# Shaping a minibinder against a proline loop of a DNA repair methyltransferase

A proline, set just after a glycine in a loop near the N-terminus, marked this site on the methylated-DNA--protein-cysteine methyltransferase from Desulfovibrionaceae. Beside it lay a helical phenylalanine, with charged side chains around the rim. The binder was a helical protein of 89 residues. All structures and outcomes here were computed, and none has experimental support.

Target: MKRETITAGPLALTLEWEDGEIGALELGWSKGLRTSAALSDTARSLKQALERYVRGEAVRWPELPLALGRVSPFTRQVLEVLTREVPQGATLTYGELAARCGRPKAARAVGRAMAANRWPLVLPCHRVLGANGALTGYSNPAGLDLKRFLLELEGAL

Starting binder: MREFEVELEDYTPEQRREFRKLRAAFRILSIMLRDEEAVRENFEDFLKAVKHFREAYEEAKKLGLPEEIAEEADELLERSRRVEERLRR

Initially, the binder's first helix laid Ile28, Ile31 and Met32 over a patch formed by target Gly9, Pro10, Val54 and Phe149. Binder Glu41 and Asn42 met the target loop from Gly32 to Arg34, while Asp45, Lys48 and His52 of the third helix faced target Lys47, Glu51 and Arg55. Each design made a pair of replacements in the running best.

## The first helix and the Gly32–Arg34 loop

The predicted verdict on p.Ile28Met/p.Glu41Arg was much worse binding than the starting design. Binder Ile28 had packed against target Pro10, Val54 and Phe149, and Glu41 had hydrogen-bonded to the Gly32 backbone while lying against Arg34. No reliable pose remained. A longer side chain might have crowded the patch, or the new arginine might have been repelled by Arg34.

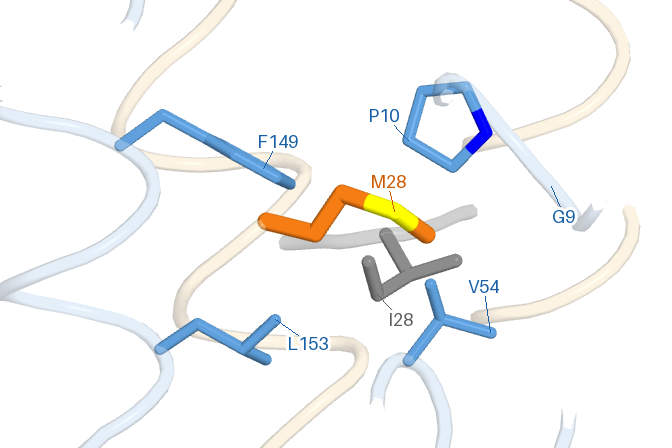
The p.Ile28Met replacement near target Pro10, Val54 and Phe149, with the old side chain gray, the new one orange and target residues blue. Each close-up shows one of several predicted models, with close polar atoms joined by dashes; only those that persist from model to model count as bonds in the text.

The p.Ile31Phe/p.Glu41Val change badly hurt predicted binding, again leaving the binder without a credible placement. Binder Ile31 had rested on target Pro10 and Phe149, where a rigid ring may have been too bulky. Valine at 41 also gave up the side-chain hydrogen bond to Gly32, so either replacement could have been responsible.

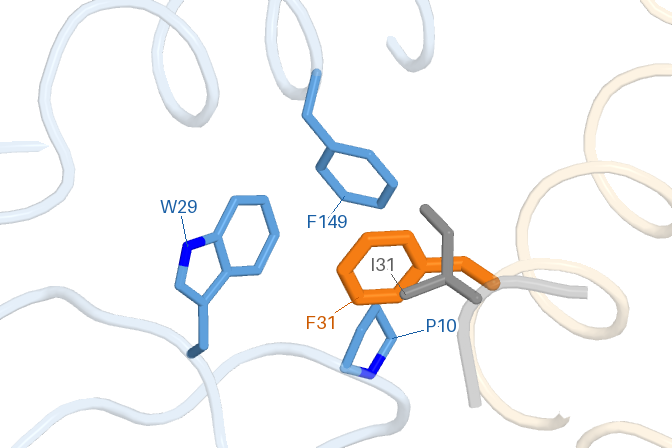
The p.Ile31Phe replacement beside target Pro10, Trp29 and Phe149.

With p.Glu18Ala/p.Glu41Met in place, predicted binding rose, and this became the running best. Binder Met41, in the second helix, lay along target Gly32, Leu33 and Arg34 and made a main-chain hydrogen bond to Arg34, although Asp35 stopped packing on target Lys31. A flexible nonpolar chain plausibly followed the loop better than glutamate. Position 18 had no lasting target contact, but its contribution was not tested separately.

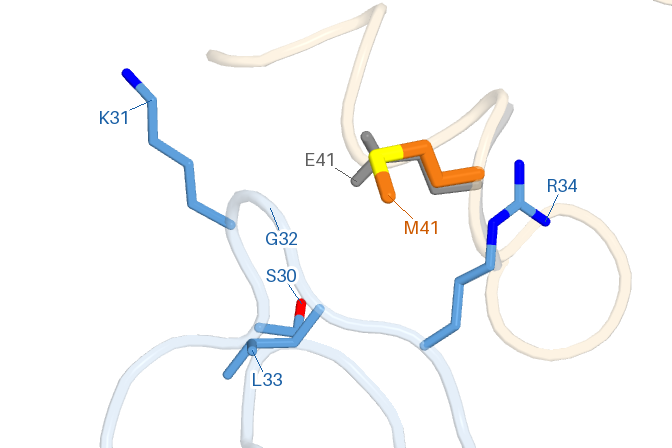
The p.Glu41Met replacement along target Gly32, Leu33 and Arg34.

Predicted affinity after p.Arg27Met/p.Asn42Arg was sharply reduced. Binder Arg27 had packed on target Phe149 and formed a salt bridge with Glu152, while Asn42 had hydrogen-bonded to the Leu33 backbone. The model no longer settled on a pose. Methionine could not supply the salt bridge, and arginine was probably an awkward substitute for a short amide so near target Arg34.

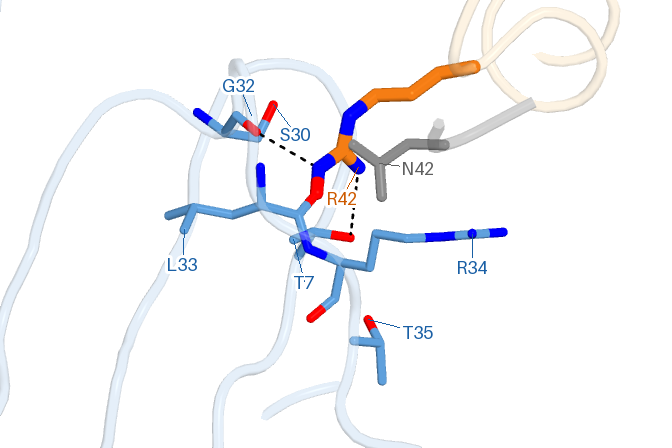
The p.Asn42Arg replacement near target Thr7, Leu33 and Arg34.

## The Gly9–Pro10 turn

The binder with p.Lys21Arg/p.Met32Ile was a far weaker predicted hit than the running best, and could not be placed with confidence. Binder Lys21 had made no persistent target contact, whereas Met32 had covered target Gly9 and Pro10. I suspected position 32: isoleucine remains hydrophobic, but it branches near the backbone and lacks methionine's reach.

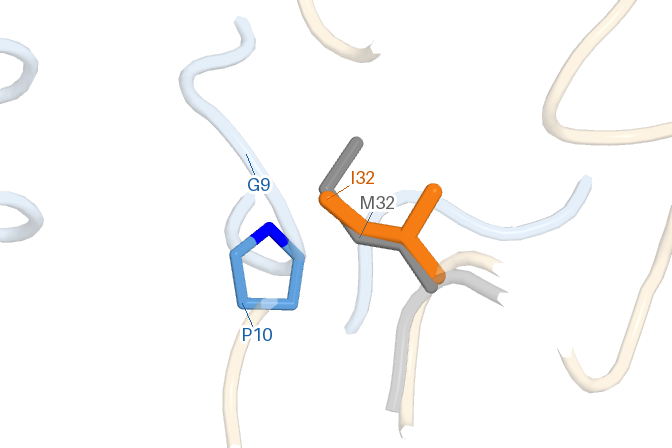
The p.Met32Ile replacement at target Gly9 and Pro10.

For p.Met32Ala/p.Lys48Ser, the computed verdict was much poorer binding, with no dependable pose. Alanine removed most of the side chain that had covered target Gly9 and Pro10, and serine could not keep the salt bridge from binder Lys48 to target Glu51. Both losses could have mattered.

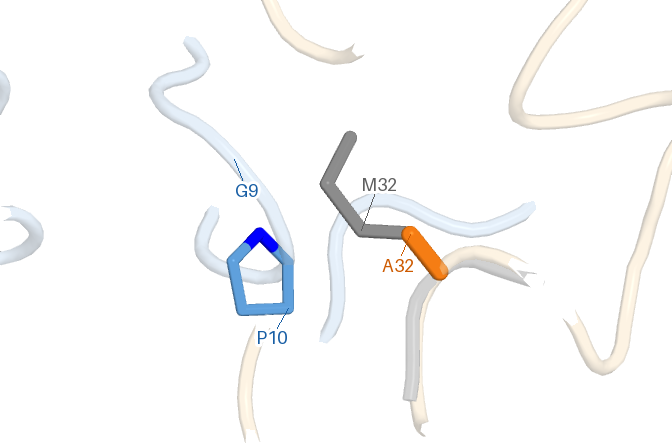
The p.Met32Ala replacement opposite target Gly9 and Pro10.

## The Gly32–Arg34 loop and the Phe149 patch

The p.Met41Gln/p.Glu59Lys change hurt modelled binding. Binder Gln41 packed on target Gly32 and hydrogen-bonded to its backbone, but lost methionine's contacts with Leu33 and Arg34. Binder Asp35 regained its packing on target Lys31, and position 59 stayed out of steady contact. Since glutamine and methionine are similar in length, the result suggested that nonpolar coverage of the loop was worth more than a polar tip.

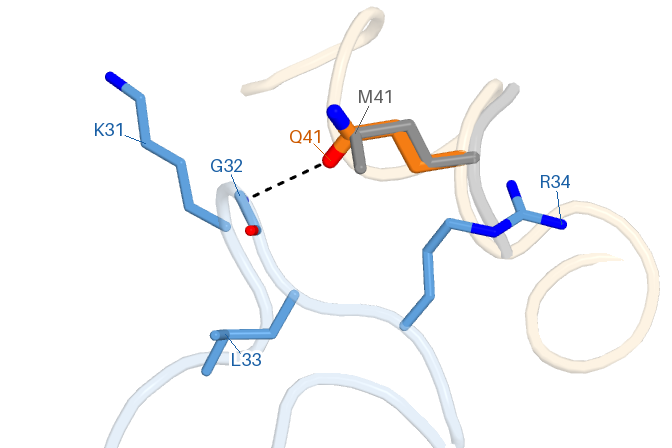
The p.Met41Gln replacement beside target Gly32, Leu33 and Arg34.

Once p.Glu7Gly/p.Ile28Val was in place, predicted binding rose steeply, and both replacements were carried forward. Binder Val28 retained target Phe149 but no longer packed on Pro10 or Val54. Position 7, in a binder loop, had no stable target contact before or after. The contacts did not explain the gain. The smaller valine may have let the helix seat more comfortably, though an indirect effect of the glycine was also possible.

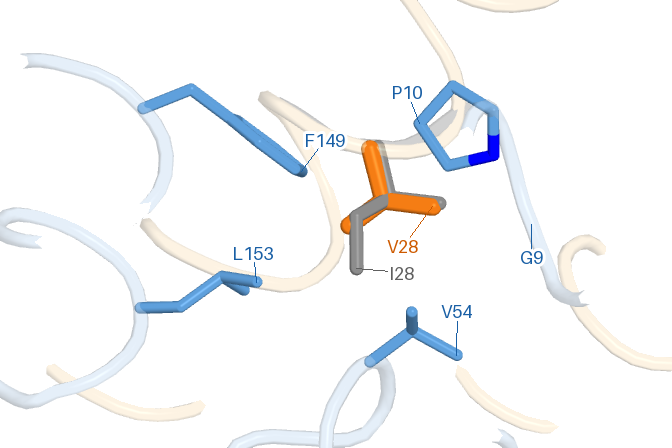
The p.Ile28Val replacement among target Pro10, Val54 and Phe149.

Computed affinity after p.Val28Phe/p.Lys48Arg dropped heavily, and no trustworthy pose emerged. Binder Val28 had fitted against target Phe149, and Lys48 had paired with Glu51. Arginine preserved the charge, so the bulky ring seemed the likelier culprit. That reading agreed with the earlier Met28 design and suggested little spare room at 28.

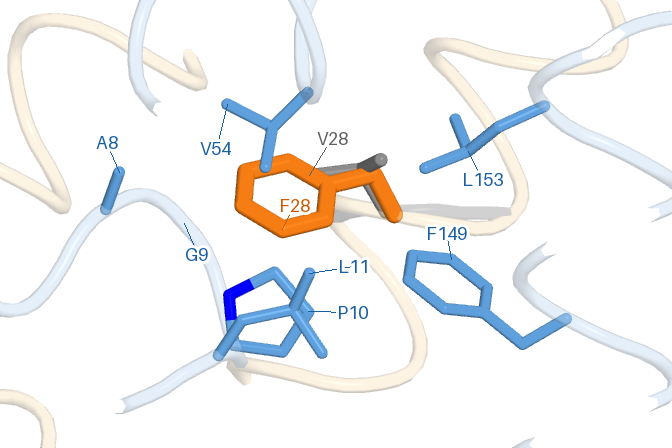
The p.Val28Phe replacement, laid onto the earlier design's pose, near target Pro10, Val54 and Phe149.

## Pro10, Trp29 and the third helix

The binder carrying p.Ile31Leu/p.Lys48Met was a weaker predicted hit than the running best. Binder Leu31 packed on target Pro10, Trp29 and Phe149, as isoleucine had in the running best. Uncharged Met48 lost the salt bridge to target Glu51 and found no steady partner. That loss offered the simpler explanation, although a subtly poorer fit of leucine could not be excluded.

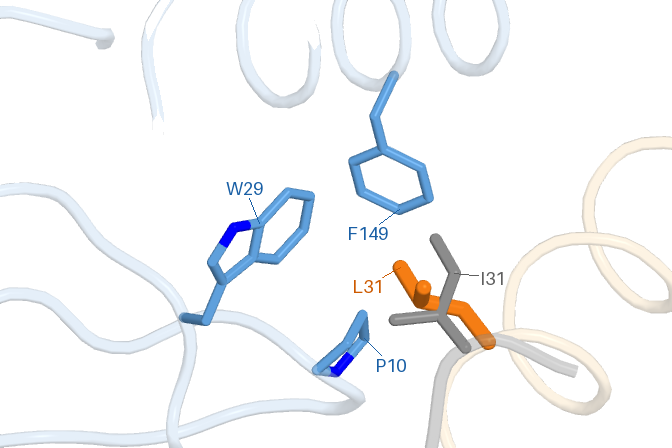
The p.Ile31Leu replacement against target Pro10, Trp29 and Phe149.

The verdict on p.Ile31Leu/p.Met32Thr was far worse predicted binding. Binder Leu31 again kept its partners, but Thr32 only grazed target Gly9 and Pro10. Elsewhere, binder Val28 reached target Val54 and Asp45 reached Ala8, while Asp35 lost its salt bridge to Lys31. Alongside the isoleucine and alanine designs, this suggested that the turn needed a long, unbranched side chain at 32.

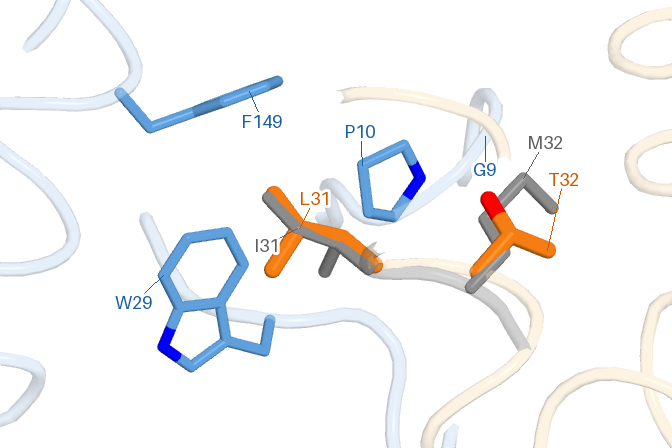
The p.Ile31Leu/p.Met32Thr replacements around target Gly9, Pro10, Trp29 and Phe149.

The p.Ala24Gly/p.Asp45Ser change was very damaging to predicted binding. Binder Asp45 had packed on and hydrogen-bonded to target Thr7 and formed a salt bridge with Lys47, despite sitting near the like charge of Glu51. Ser45 exchanged all this for a hydrogen bond to the Gly9 backbone. Binder Val28 gained target Pro10, but the Arg27 packing on Phe149 and the Asp35 bridge to Lys31 disappeared. Gly24 still just brushed target Leu153 and may have loosened the first helix, adding to the likely cost of losing the aspartate.

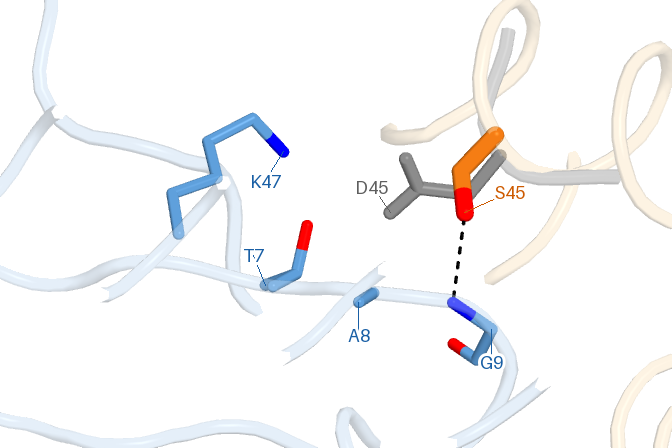
The p.Asp45Ser replacement near target Thr7, Gly9 and Lys47.

## The rim around Arg34, Arg55 and Leu153

With p.Ala24Trp/p.Met41Val, modelled binding fell a long way. Binder Trp24 went well beyond alanine's faint contact, packing on target Phe149, Glu152 and Leu153 and hydrogen-bonding to the Val54 backbone. Val41 kept Gly32 and Arg34, with a main-chain hydrogen bond to the latter, but missed Leu33. Binder Ala38 gained target Lys31, while Arg27 left Phe149, Asp35 lost its bridge to Lys31, and His52 lost its hydrogen bond to Arg55. The indole may have made its contacts by displacing established ones, and valine was perhaps too short to span the loop.

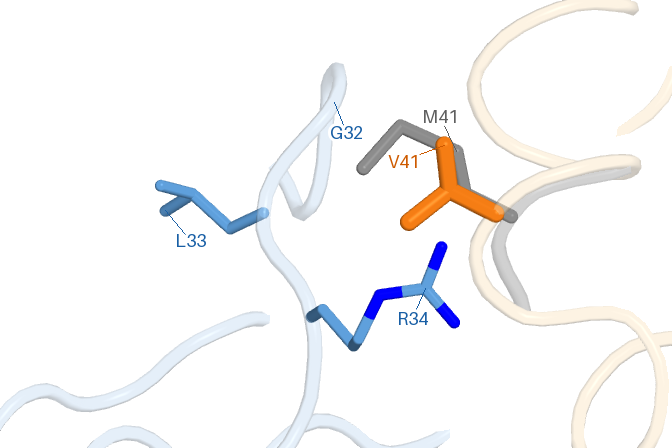
The p.Met41Val replacement along target Gly32, Leu33 and Arg34.

Expected affinity after p.Asn42Gln/p.His52Tyr was greatly reduced. Binder Tyr52 reproduced histidine's packing and backbone hydrogen bond at target Arg55. Gln42, however, lost asparagine's hydrogen bond to Leu33 and its packing on Arg34, merely skimming Thr7, Gly9, Ser30 and Leu33. Binder Met41 came away from target Gly32 and Leu33, and Asp45 lost its bridge to Lys47, although Val28 gained Pro10 and Val54. One extra methylene at 42 may have unsettled this whole side.

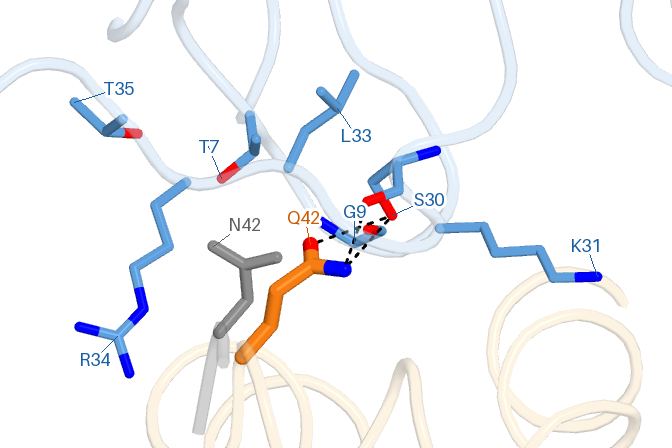
The p.Asn42Gln replacement between target Thr7, Ser30, Leu33 and Arg34.

The binder with p.Ala24Val/p.Val39Ile was a stronger predicted hit and became the running best. Binder Val24 lightly touched target Val54, Arg55, Gly56, Glu152 and Leu153, where alanine had reached only Leu153. Position 39 had no regular target contact, and binder His52 lost its hydrogen bond to the Arg55 backbone. Modest filling at 24 or better internal packing at 39 might have helped, but such faint contacts left the gain largely unexplained.

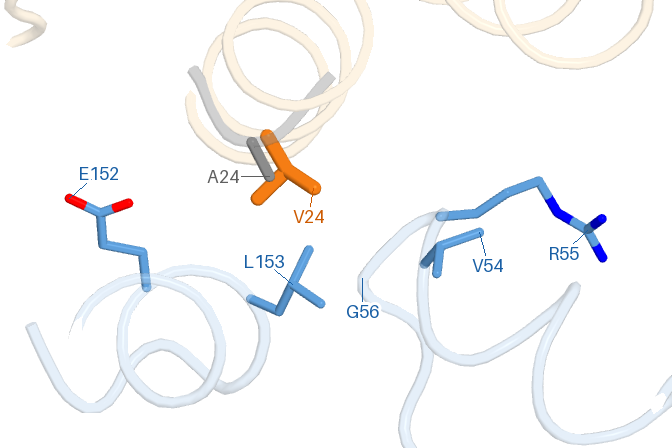
The p.Ala24Val replacement near target Val54, Arg55, Gly56, Glu152 and Leu153.

The predicted verdict on p.Val24Ala/p.Ile31Glu was roughly steady binding, so the running best was kept. Binder Ala24 retreated to slight contact with target Arg55, Gly56 and Leu153. Glu31 still packed on Pro10, Trp29 and Phe149, perhaps through its methylenes, with the carboxylate toward solvent. Binder Val28 gained target Val54, and Asp45 lost its packing on Thr7. Position 31 therefore seemed able to tolerate a charge, at least in this pairing.

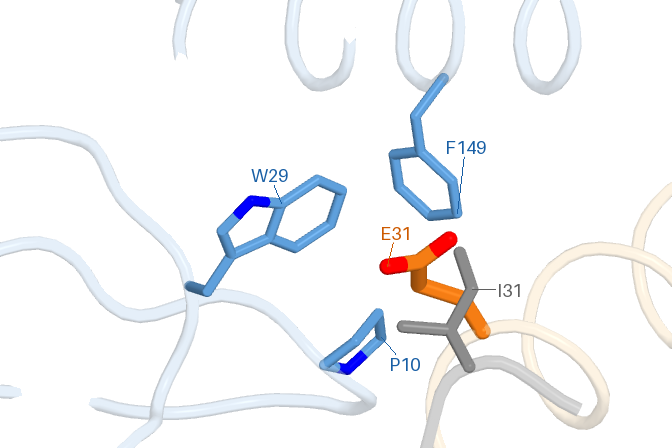
The p.Ile31Glu replacement beside target Pro10, Trp29 and Phe149.

## What the target wants

The best design overall carried p.Glu7Gly/p.Glu18Ala/p.Ala24Val/p.Ile28Val/p.Val39Ile/p.Glu41Met. Its predicted binding was far better than that of the start, and its interface was modelled with confidence.

Final binder: MREFEVGLEDYTPEQRRAFRKLRVAFRVLSIMLRDEEAIRMNFEDFLKAVKHFREAYEEAKKLGLPEEIAEEADELLERSRRVEERLRR

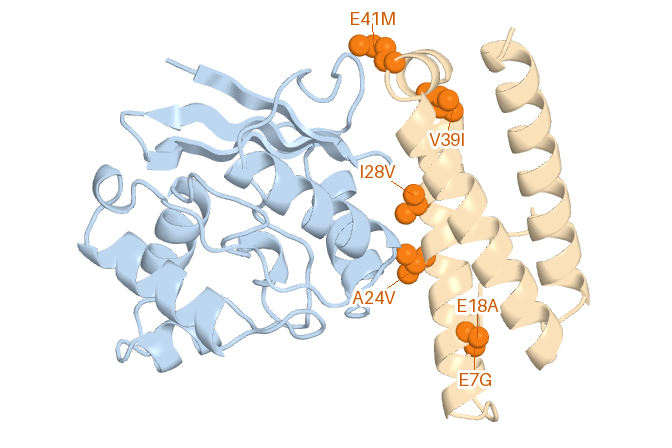
The whole final complex, with the target pale blue, the binder pale orange and side chains that differ from the start shown as orange spheres.

Because replacements came in pairs, the preferences at single positions remained inferences. At the centre, the predictions favored a compact valine at binder position 28 against target Phe149, a medium-sized side chain such as isoleucine at 31 over Pro10 and Trp29, and methionine at 32 across Gly9 and Pro10. Along the target's Gly32–Arg34 loop, they favored nonpolar, flexible Met41 and the short amide of Asn42. A small side chain, valine or alanine, suited position 24.

Around that core, the favored designs kept complementary charges: binder Arg27 with target Glu152, Asp35 with Lys31, Asp45 with Lys47, and Lys48 with Glu51, while His52 rested on Arg55. The predictions argued against aromatic bulk at 24, 28 or 31, shorter or branched residues at 32 and 41, longer ones at 42, and giving up the salt bridges.